# Designing a minibinder against a dihydrofolate reductase

The target is dihydrofolate reductase type 1 from Tn4003: MTLSIIVAHDKQRVIGYQNQLPWHLPNDLKHIKQLTTGNTLVMARKTFNSIGKPLPNRRNVVLTNQASFHHEGVDVINSLDEIKELSGHVFIFGGQTLYEAMIDQVDDMYITVIDGKFQGDTFFPPYTFENWEVESSVEGQLDEKNTIPHTFLHLVRRKGK

The starting binder has 72 residues: MLTKEEAKKMFEEAVEAAYNVLYVISQATELARFSGEKELEEKLAKIYEELDKFLEKSFDELWNYLKEKYGF

Co-folded model of the target and the binder:
Amino acid sequence: MTLSIIVAHDKQRVIGYQNQLPWHLPNDLKHIKQLTTGNTLVMARKTFNSIGKPLPNRRNVVLTNQASFHHEGVDVINSLDEIKELSGHVFIFGGQTLYEAMIDQVDDMYITVIDGKFQGDTFFPPYTFENWEVESSVEGQLDEKNTIPHTFLHLVRRKGK
Amino acid sequence: MLTKEEAKKMFEEAVEAAYNVLYVISQATELARFSGEKELEEKLAKIYEELDKFLEKSFDELWNYLKEKYGF
Repeated sequence: MTLSIIVAHDKQRVIGYQNQLPWHLPNDLKHIKQLTTGNTLVMARKTFNSIGKPLPNRRNVVLTNQASFHHEGVDVINSLDEIKELSGHVFIFGGQTLYEAMIDQVDDMYITVIDGKFQGDTFFPPYTFENWEVESSVEGQLDEKNTIPHTFLHLVRRKGK
Repeated sequence: MLTKEEAKKMFEEAVEAAYNVLYVISQATELARFSGEKELEEKLAKIYEELDKFLEKSFDELWNYLKEKYGF
């Protein structure tokens, strides 16, 4: 099992506002789809509610203690320990509480850095490049539909950290 | 009389349909934000949070009742 975080955050580590992304950036959605197709997403219930339906062509796992939670095409787990029983490449897909719980346990992180300062009410936890090595850094291409500068980072945990 | 499997399936379909309304509200909230309609955005976001709390409580109560009645 490979365990990764996938996230987009702005310059102040904002990841959401009022249960939505603060930005509109189709390139990031495409990046997420390319990385996670054929693999597994694990997300909190509120994150699932904000996307509304399972993302196609991958396993969608929702972590919740809500007894009534159900959605066709979604697997439910009730504890963080169950994440370790999943197989293949597993991506932690948010929100804030799940990122906070998992950042010290993942092997790597796929981070889209949004070059802006947005109003937000949810944040990605702090991290330091002393603990994380930049495996790759790719500037996102701007166009008529993608007007916010952004960078795709792949960070791998430094040995012994 | 419903079987336990039929009751469970009816419940699951109802939950899914109800939460689809939350998704629609979130899409409207996003549209309001990007259209510059701050007052509408705030109203929709508040409705979203109130409805989410109501659905969680109401469906958990119904689920627990059905579990006892049908022996899930």

The binder's two helices face three parts of the target: a loop from Tyr17 to His24, a helical stretch from Arg45 to Ile51 followed by Gly52, and a loop from Gln66 to Glu72. All structures and effects here are computed, and none is confirmed by experiment. Each design mutates the binder and is compared with the baseline, the best design so far.

## 1. Positions 42 and 63

Aspartate in place of Glu42, which grazes target Gln18, accompanies tyrosine in place of Trp63, which rests on target Ala67 and Ser68. The pair is predicted to improve binding and becomes the baseline. Asp42 hydrogen-bonds to Gln18, Tyr63 keeps the packing, and binder Lys38 gains a bond to target Tyr17. The shorter acid may fit better, though either mutation could be responsible.

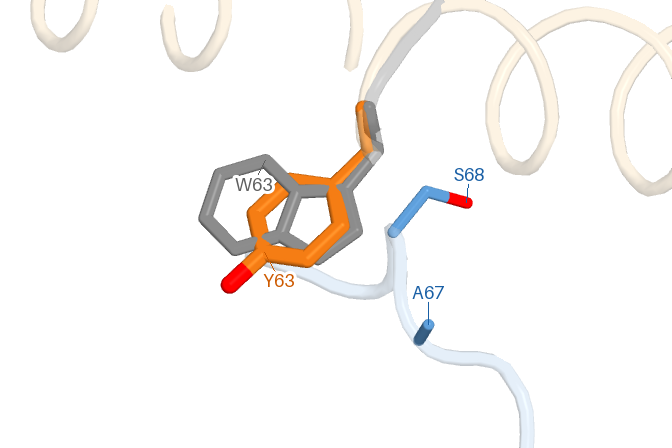
Tyrosine in place of Trp63 beside Ala67 and Ser68, with the old side chain gray, the new one orange and target residues blue. Only one of the repeated predictions is pictured each time, with dashes for its possible hydrogen bonds; the text counts only contacts that most of the models share.

## 2. Positions 34 and 52

This design has threonine in place of Phe34, which lies against target Trp23 and His24, and tyrosine in place of Asp52, which forms a salt bridge with target Arg45. Predicted affinity falls sharply. No reliable pose emerges; losing the aromatic packing, the charge pair or both could explain it.

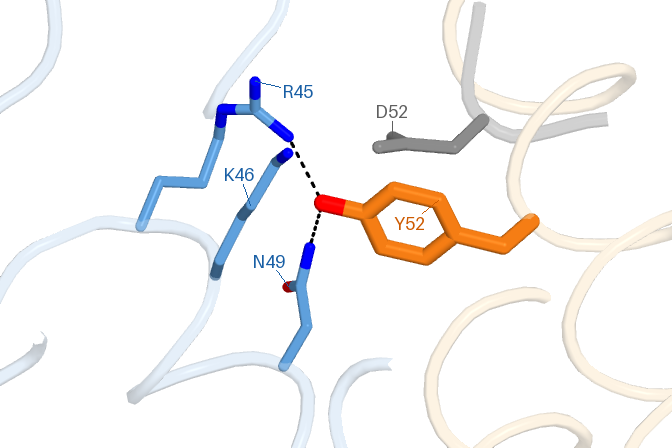
Tyrosine in place of Asp52 near target Arg45, Lys46 and Asn49.

## 3. Positions 41 and 56

Alanine in place of Glu41 shortens a side chain touching target Gln18. Glutamine in place of Glu56 neutralizes one that pairs with target Arg45 and contacts Gln66. The mutations are predicted to be tolerated, without gain, so the baseline stays. Ala41 hardly reaches Gln18, while Gln56 still touches both partners, suggesting that this salt bridge is dispensable.

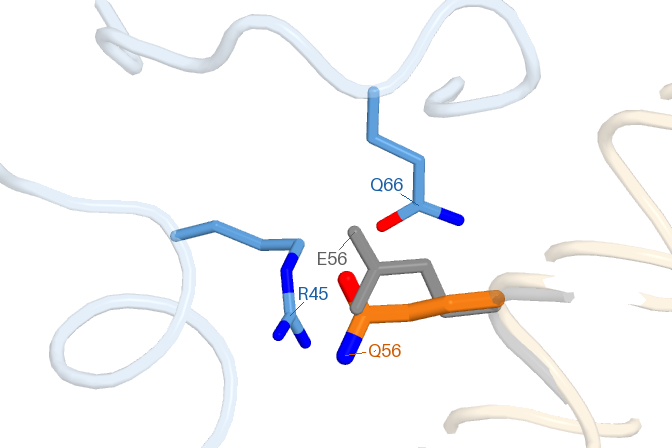
Glutamine in place of Glu56 beside target Arg45 and Gln66.

## 4. Positions 30 and 41

Alanine in place of Glu41, next to target Gln18, returns with lysine in place of Glu30, which skims target Gln20. The combination is predicted to be advantageous and is carried forward. Lys30 packs against Gln20, probably helped by its long aliphatic stem. Binder Arg33 shifts to pack on target Tyr17 and bond to Gln18, but that also happens in design 3, so Lys30 is the likelier contributor.

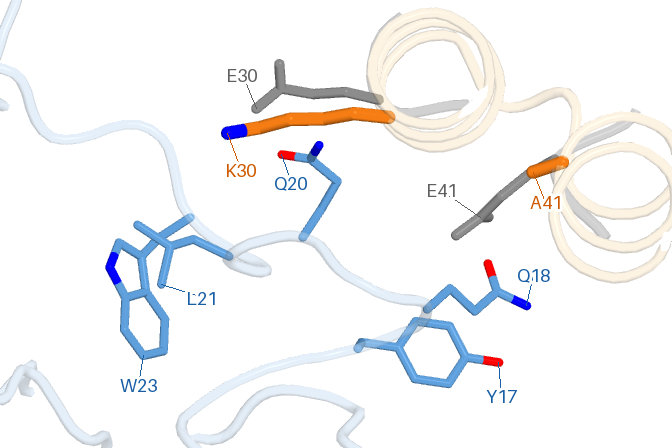
Lysine in place of Glu30 and alanine in place of Glu41, with target Tyr17, Gln18 and Gln20.

## 5. Positions 52 and 59

Lysine in place of Asp52 reverses the charge facing target Arg45, while isoleucine in place of Phe59 alters a marginal contact with target Ser68. This is predicted to impair binding severely. The complex cannot be modelled confidently. Repulsion from Arg45 is plausible, although Ile59 may contribute.

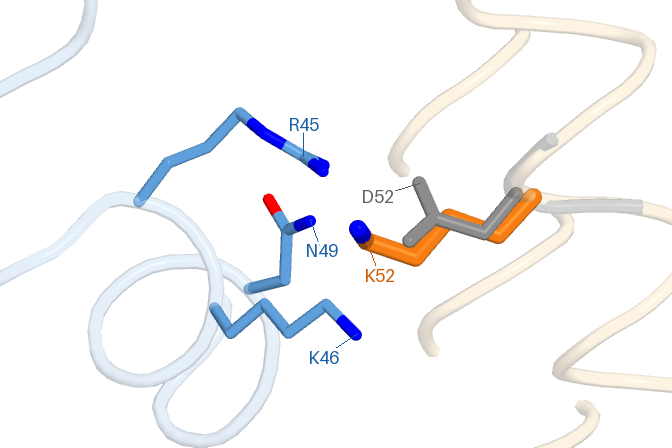
Lysine in place of Asp52, overlaid on the earlier pose, near target Arg45, Lys46 and Asn49.

## 6. Positions 27 and 48

Here we have serine in place of Gln27, which brushes target Gln20 and Ser50, and histidine in place of Tyr48, which leans on target Asn19. Predicted affinity is essentially unchanged, and neither is kept. His48 retains the packing and bonds to Asn19, but binder Glu49 loses its own bond there, perhaps an even exchange.

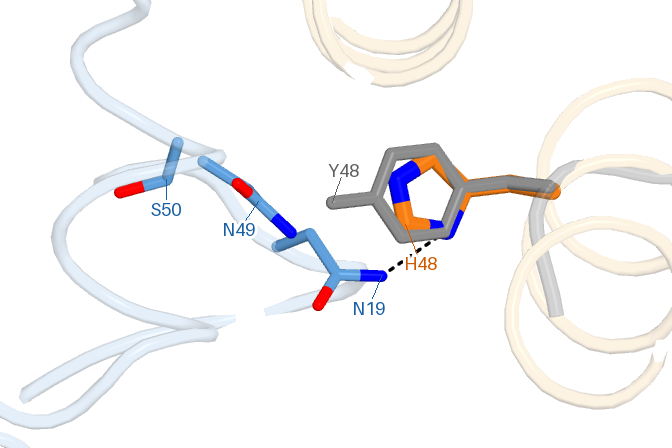
Histidine in place of Tyr48 near target Asn19, Asn49 and Ser50.

## 7. Positions 52 and 56

Asparagine in place of Asp52 and lysine in place of Glu56 change both acids paired with target Arg45. The result is predicted to be highly damaging. No dependable pose remains. Since design 3 tolerates a neutral residue 56, the likely causes are losing Asp52, adding positive charge, or both.

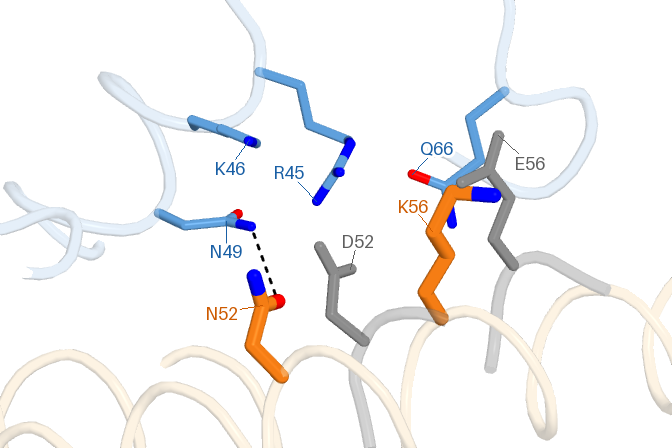
Asparagine in place of Asp52 and lysine in place of Glu56, near target Arg45, Lys46 and Gln66.

## 8. Positions 11 and 33

Leucine in place of Phe11, which touches target Ser68, joins methionine in place of Arg33, the partner of target Tyr17 and Gln18. Predicted affinity holds steady, as does the baseline. Leu11 makes no lasting contact, but Met33 settles against target Gln20, which may compensate.

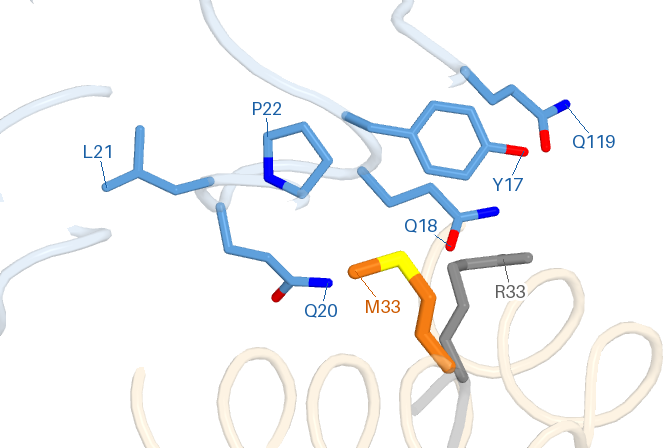
Methionine in place of Arg33 near target Tyr17, Gln18 and Gln20.

## 9. Positions 26 and 63

We next consider threonine in place of Ser26, which hydrogen-bonds to target Gln20, and glutamine in place of Tyr63, which covers target Ala67 and Ser68. Predicted affinity falls. Thr26 loses the bond, Gln63 reaches only Ser68, and binder Asp60 releases the Ala67 backbone. Branching at 26 or the missing ring at 63 may loosen the fit.

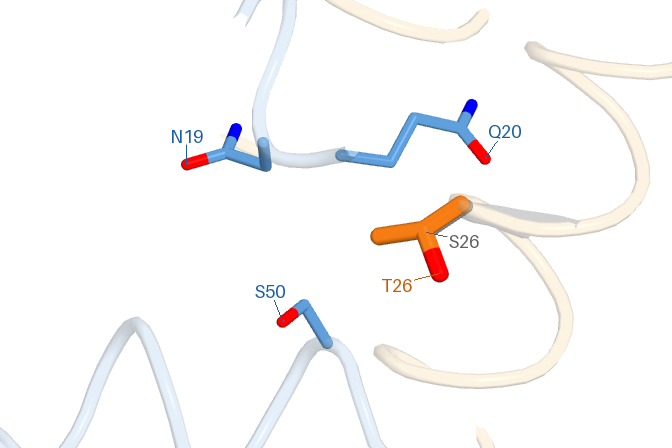
Threonine in place of Ser26 near target Asn19, Gln20 and Ser50.

## 10. Positions 12 and 33

Leucine in place of Glu12, against target His70, comes with histidine in place of Arg33, against target Tyr17 and Gln18. Together they are predicted to impair binding. Both still pack, but His33 lacks the Gln18 bond. Met33 lacks it too, so that loss alone is an incomplete explanation.

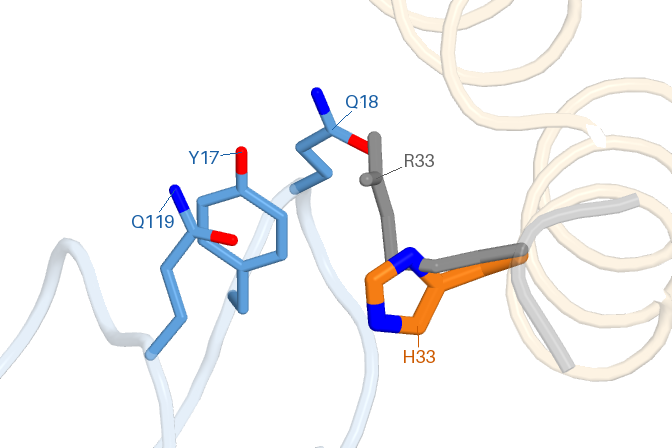
Histidine in place of Arg33 near target Tyr17 and Gln18.

## 11. Positions 22 and 60

Methionine in place of Leu22 changes a glancing contact with target Asn49. Tryptophan in place of Asp60 changes a residue bonded to target Ser68 and the Ala67 backbone. Predicted affinity drops steeply. Met22 has no stable partner, Trp60 scarcely touches the loop, and bonds to target Gln66 and His70 vanish too. The bulky ring probably cannot reproduce the carboxylate's grip on this loop.

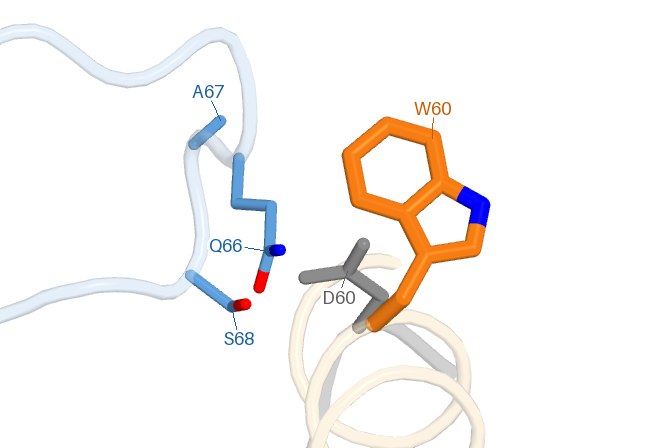
Tryptophan in place of Asp60 beside target Gln66, Ala67 and Ser68.

## 12. Positions 34 and 49

This design carries leucine in place of Phe34, which spans target Pro22 to His24, and glutamine in place of Glu49, which bonds to target Asn19 and pairs with Lys46. Both are predicted to be tolerated, though without benefit, and are left behind. Leu34 only grazes Pro22 and Gln49 disengages, so the original contacts appear nonessential.

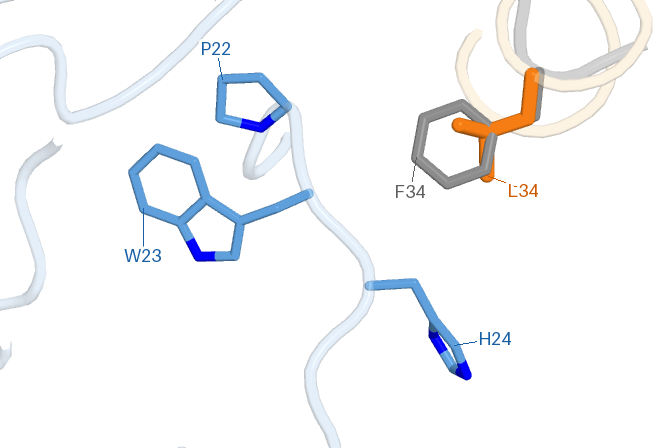
Leucine in place of Phe34 beside target Pro22, Trp23 and His24.

## 13. Positions 30 and 33

Glutamate in place of Lys30, on target Gln20, accompanies alanine in place of Arg33, on target Tyr17 and Gln18. The pair is predicted to be very damaging. Glu30 still packs, but Ala33 loses contact. Undoing the earlier lysine mutation while truncating its neighbor probably leaves this loop poorly held.

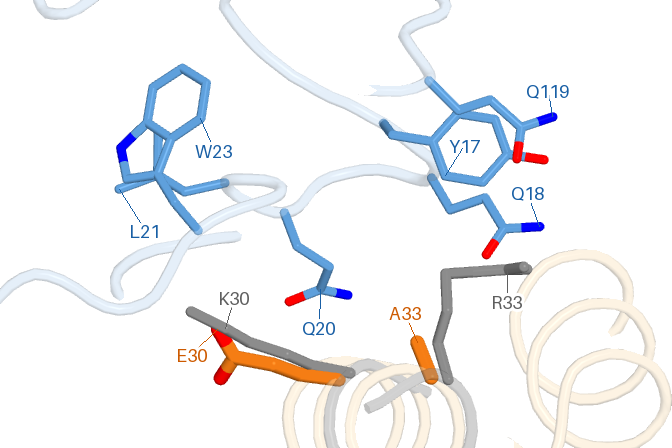
Glutamate in place of Lys30 and alanine in place of Arg33, near target Tyr17, Gln18 and Gln20.

## 14. Positions 27 and 30

Histidine in place of Gln27 and tryptophan in place of Lys30 put rings at two positions bordering target Gln20. Predicted affinity declines. His27 bonds to Gln20, and Trp30 adds contacts with target Leu21 and His24, yet binder Phe34 leaves Pro22 and Trp23. Crowding may outweigh the new contacts.

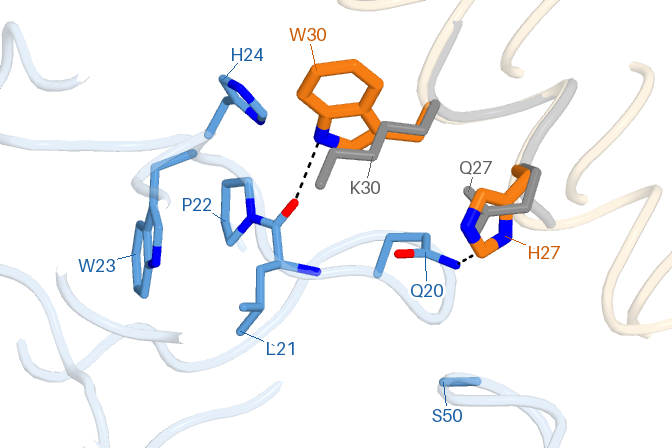
Histidine in place of Gln27 and tryptophan in place of Lys30, along target Gln20 to His24.

## 15. Positions 45 and 63

Serine in place of Ala45, against target Gln18, is combined with proline in place of Tyr63, against target Ala67 and Ser68. This is predicted to impair binding. Ser45 preserves its contact, whereas Pro63 keeps only a faint one with Ser68. Proline offers less surface and may distort the helix.

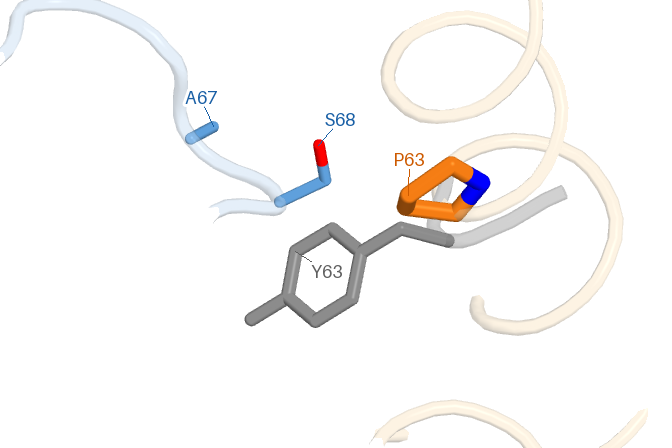
Proline in place of Tyr63 beside target Ala67 and Ser68.

## 16. Positions 19 and 20

Glutamine in place of binder Tyr19, which contacts target Asn49 and bonds to Gln66, comes with tyrosine in place of binder Asn20, which has no consistent partner. Predicted affinity rises, giving a new baseline. Gln19 packs against target Phe69 and bonds to the His70 backbone, while Tyr20 covers target Gly52, where the absent side chain leaves room for a ring. Binder Glu16 also no longer sits close to the like charge of target Glu72. Either mutation may account for the gain.

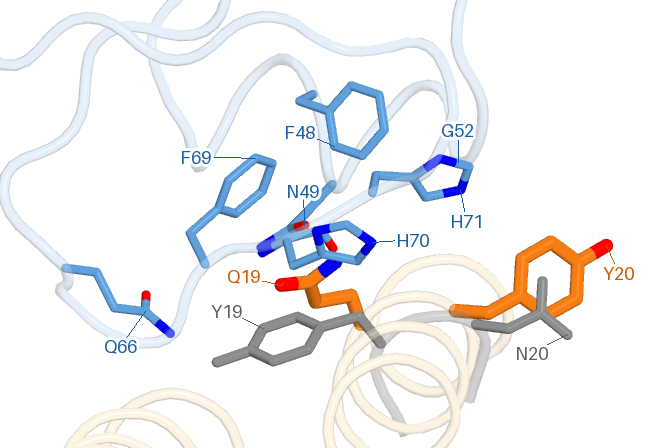
Glutamine in place of Tyr19 and tyrosine in place of Asn20, near target Gly52, Phe69 and His70.

## 17. Positions 15 and 22

Tyrosine in place of Val15, which touches target His70, joins asparagine in place of Leu22, at the edge of target Asn49. The design is predicted to impair binding greatly. Tyr15 reaches target Gln66 and Phe69, but binder Gln19 loses Phe69, Asn22 makes no stable contact, and binder Glu16 again approaches target Glu72. The ring may displace its neighbors, or asparagine may weaken the helix.

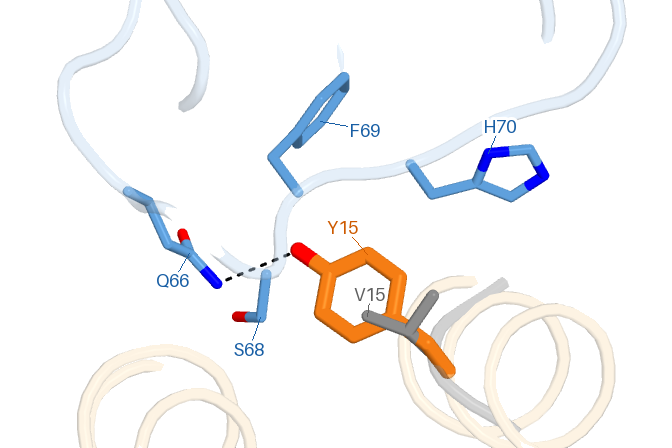
Tyrosine in place of Val15 near target Gln66, Phe69 and His70.

## What the target asks of a binder

Design 16 is the best overall, with a confidently modelled interface and predicted binding far better than at the start. It carries Gln19, Tyr20, Lys30, Ala41, Asp42 and Tyr63.

Its sequence is: MLTKEEAKKMFEEAVEAAQYVLYVISQATKLARFSGEKELADKLAKIYEELDKFLEKSFDELYNYLKEKYGF

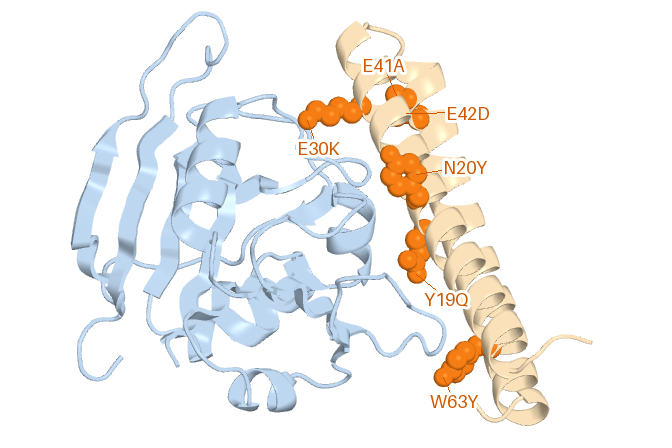
The final complex, with the target pale blue, the binder pale orange and side chains that differ from the start as orange spheres.

Because mutations come in pairs, single-position preferences are inferences. The predictions favor aspartate at binder position 52, opposite target Arg45, with no positive charge at 52 or 56. Along the target's Gln66 to Glu72 loop, they favor binder Asp60 for hydrogen bonds, an aromatic ring at 63, compact Val15 and polar Gln19. Binder Tyr20 and Tyr23 cover the surface around target Gly52.

Against the target's Tyr17 to His24 loop, the predictions favor small Ser26, Asp42, and long, flexible side chains at 30 and 33. Binder positions 11, 34, 48 and 49 accept some substitutions. They disfavor bulky rings at 15, 30 and 60, proline at 63, and replacing Leu22, even where a mutation adds contacts of its own.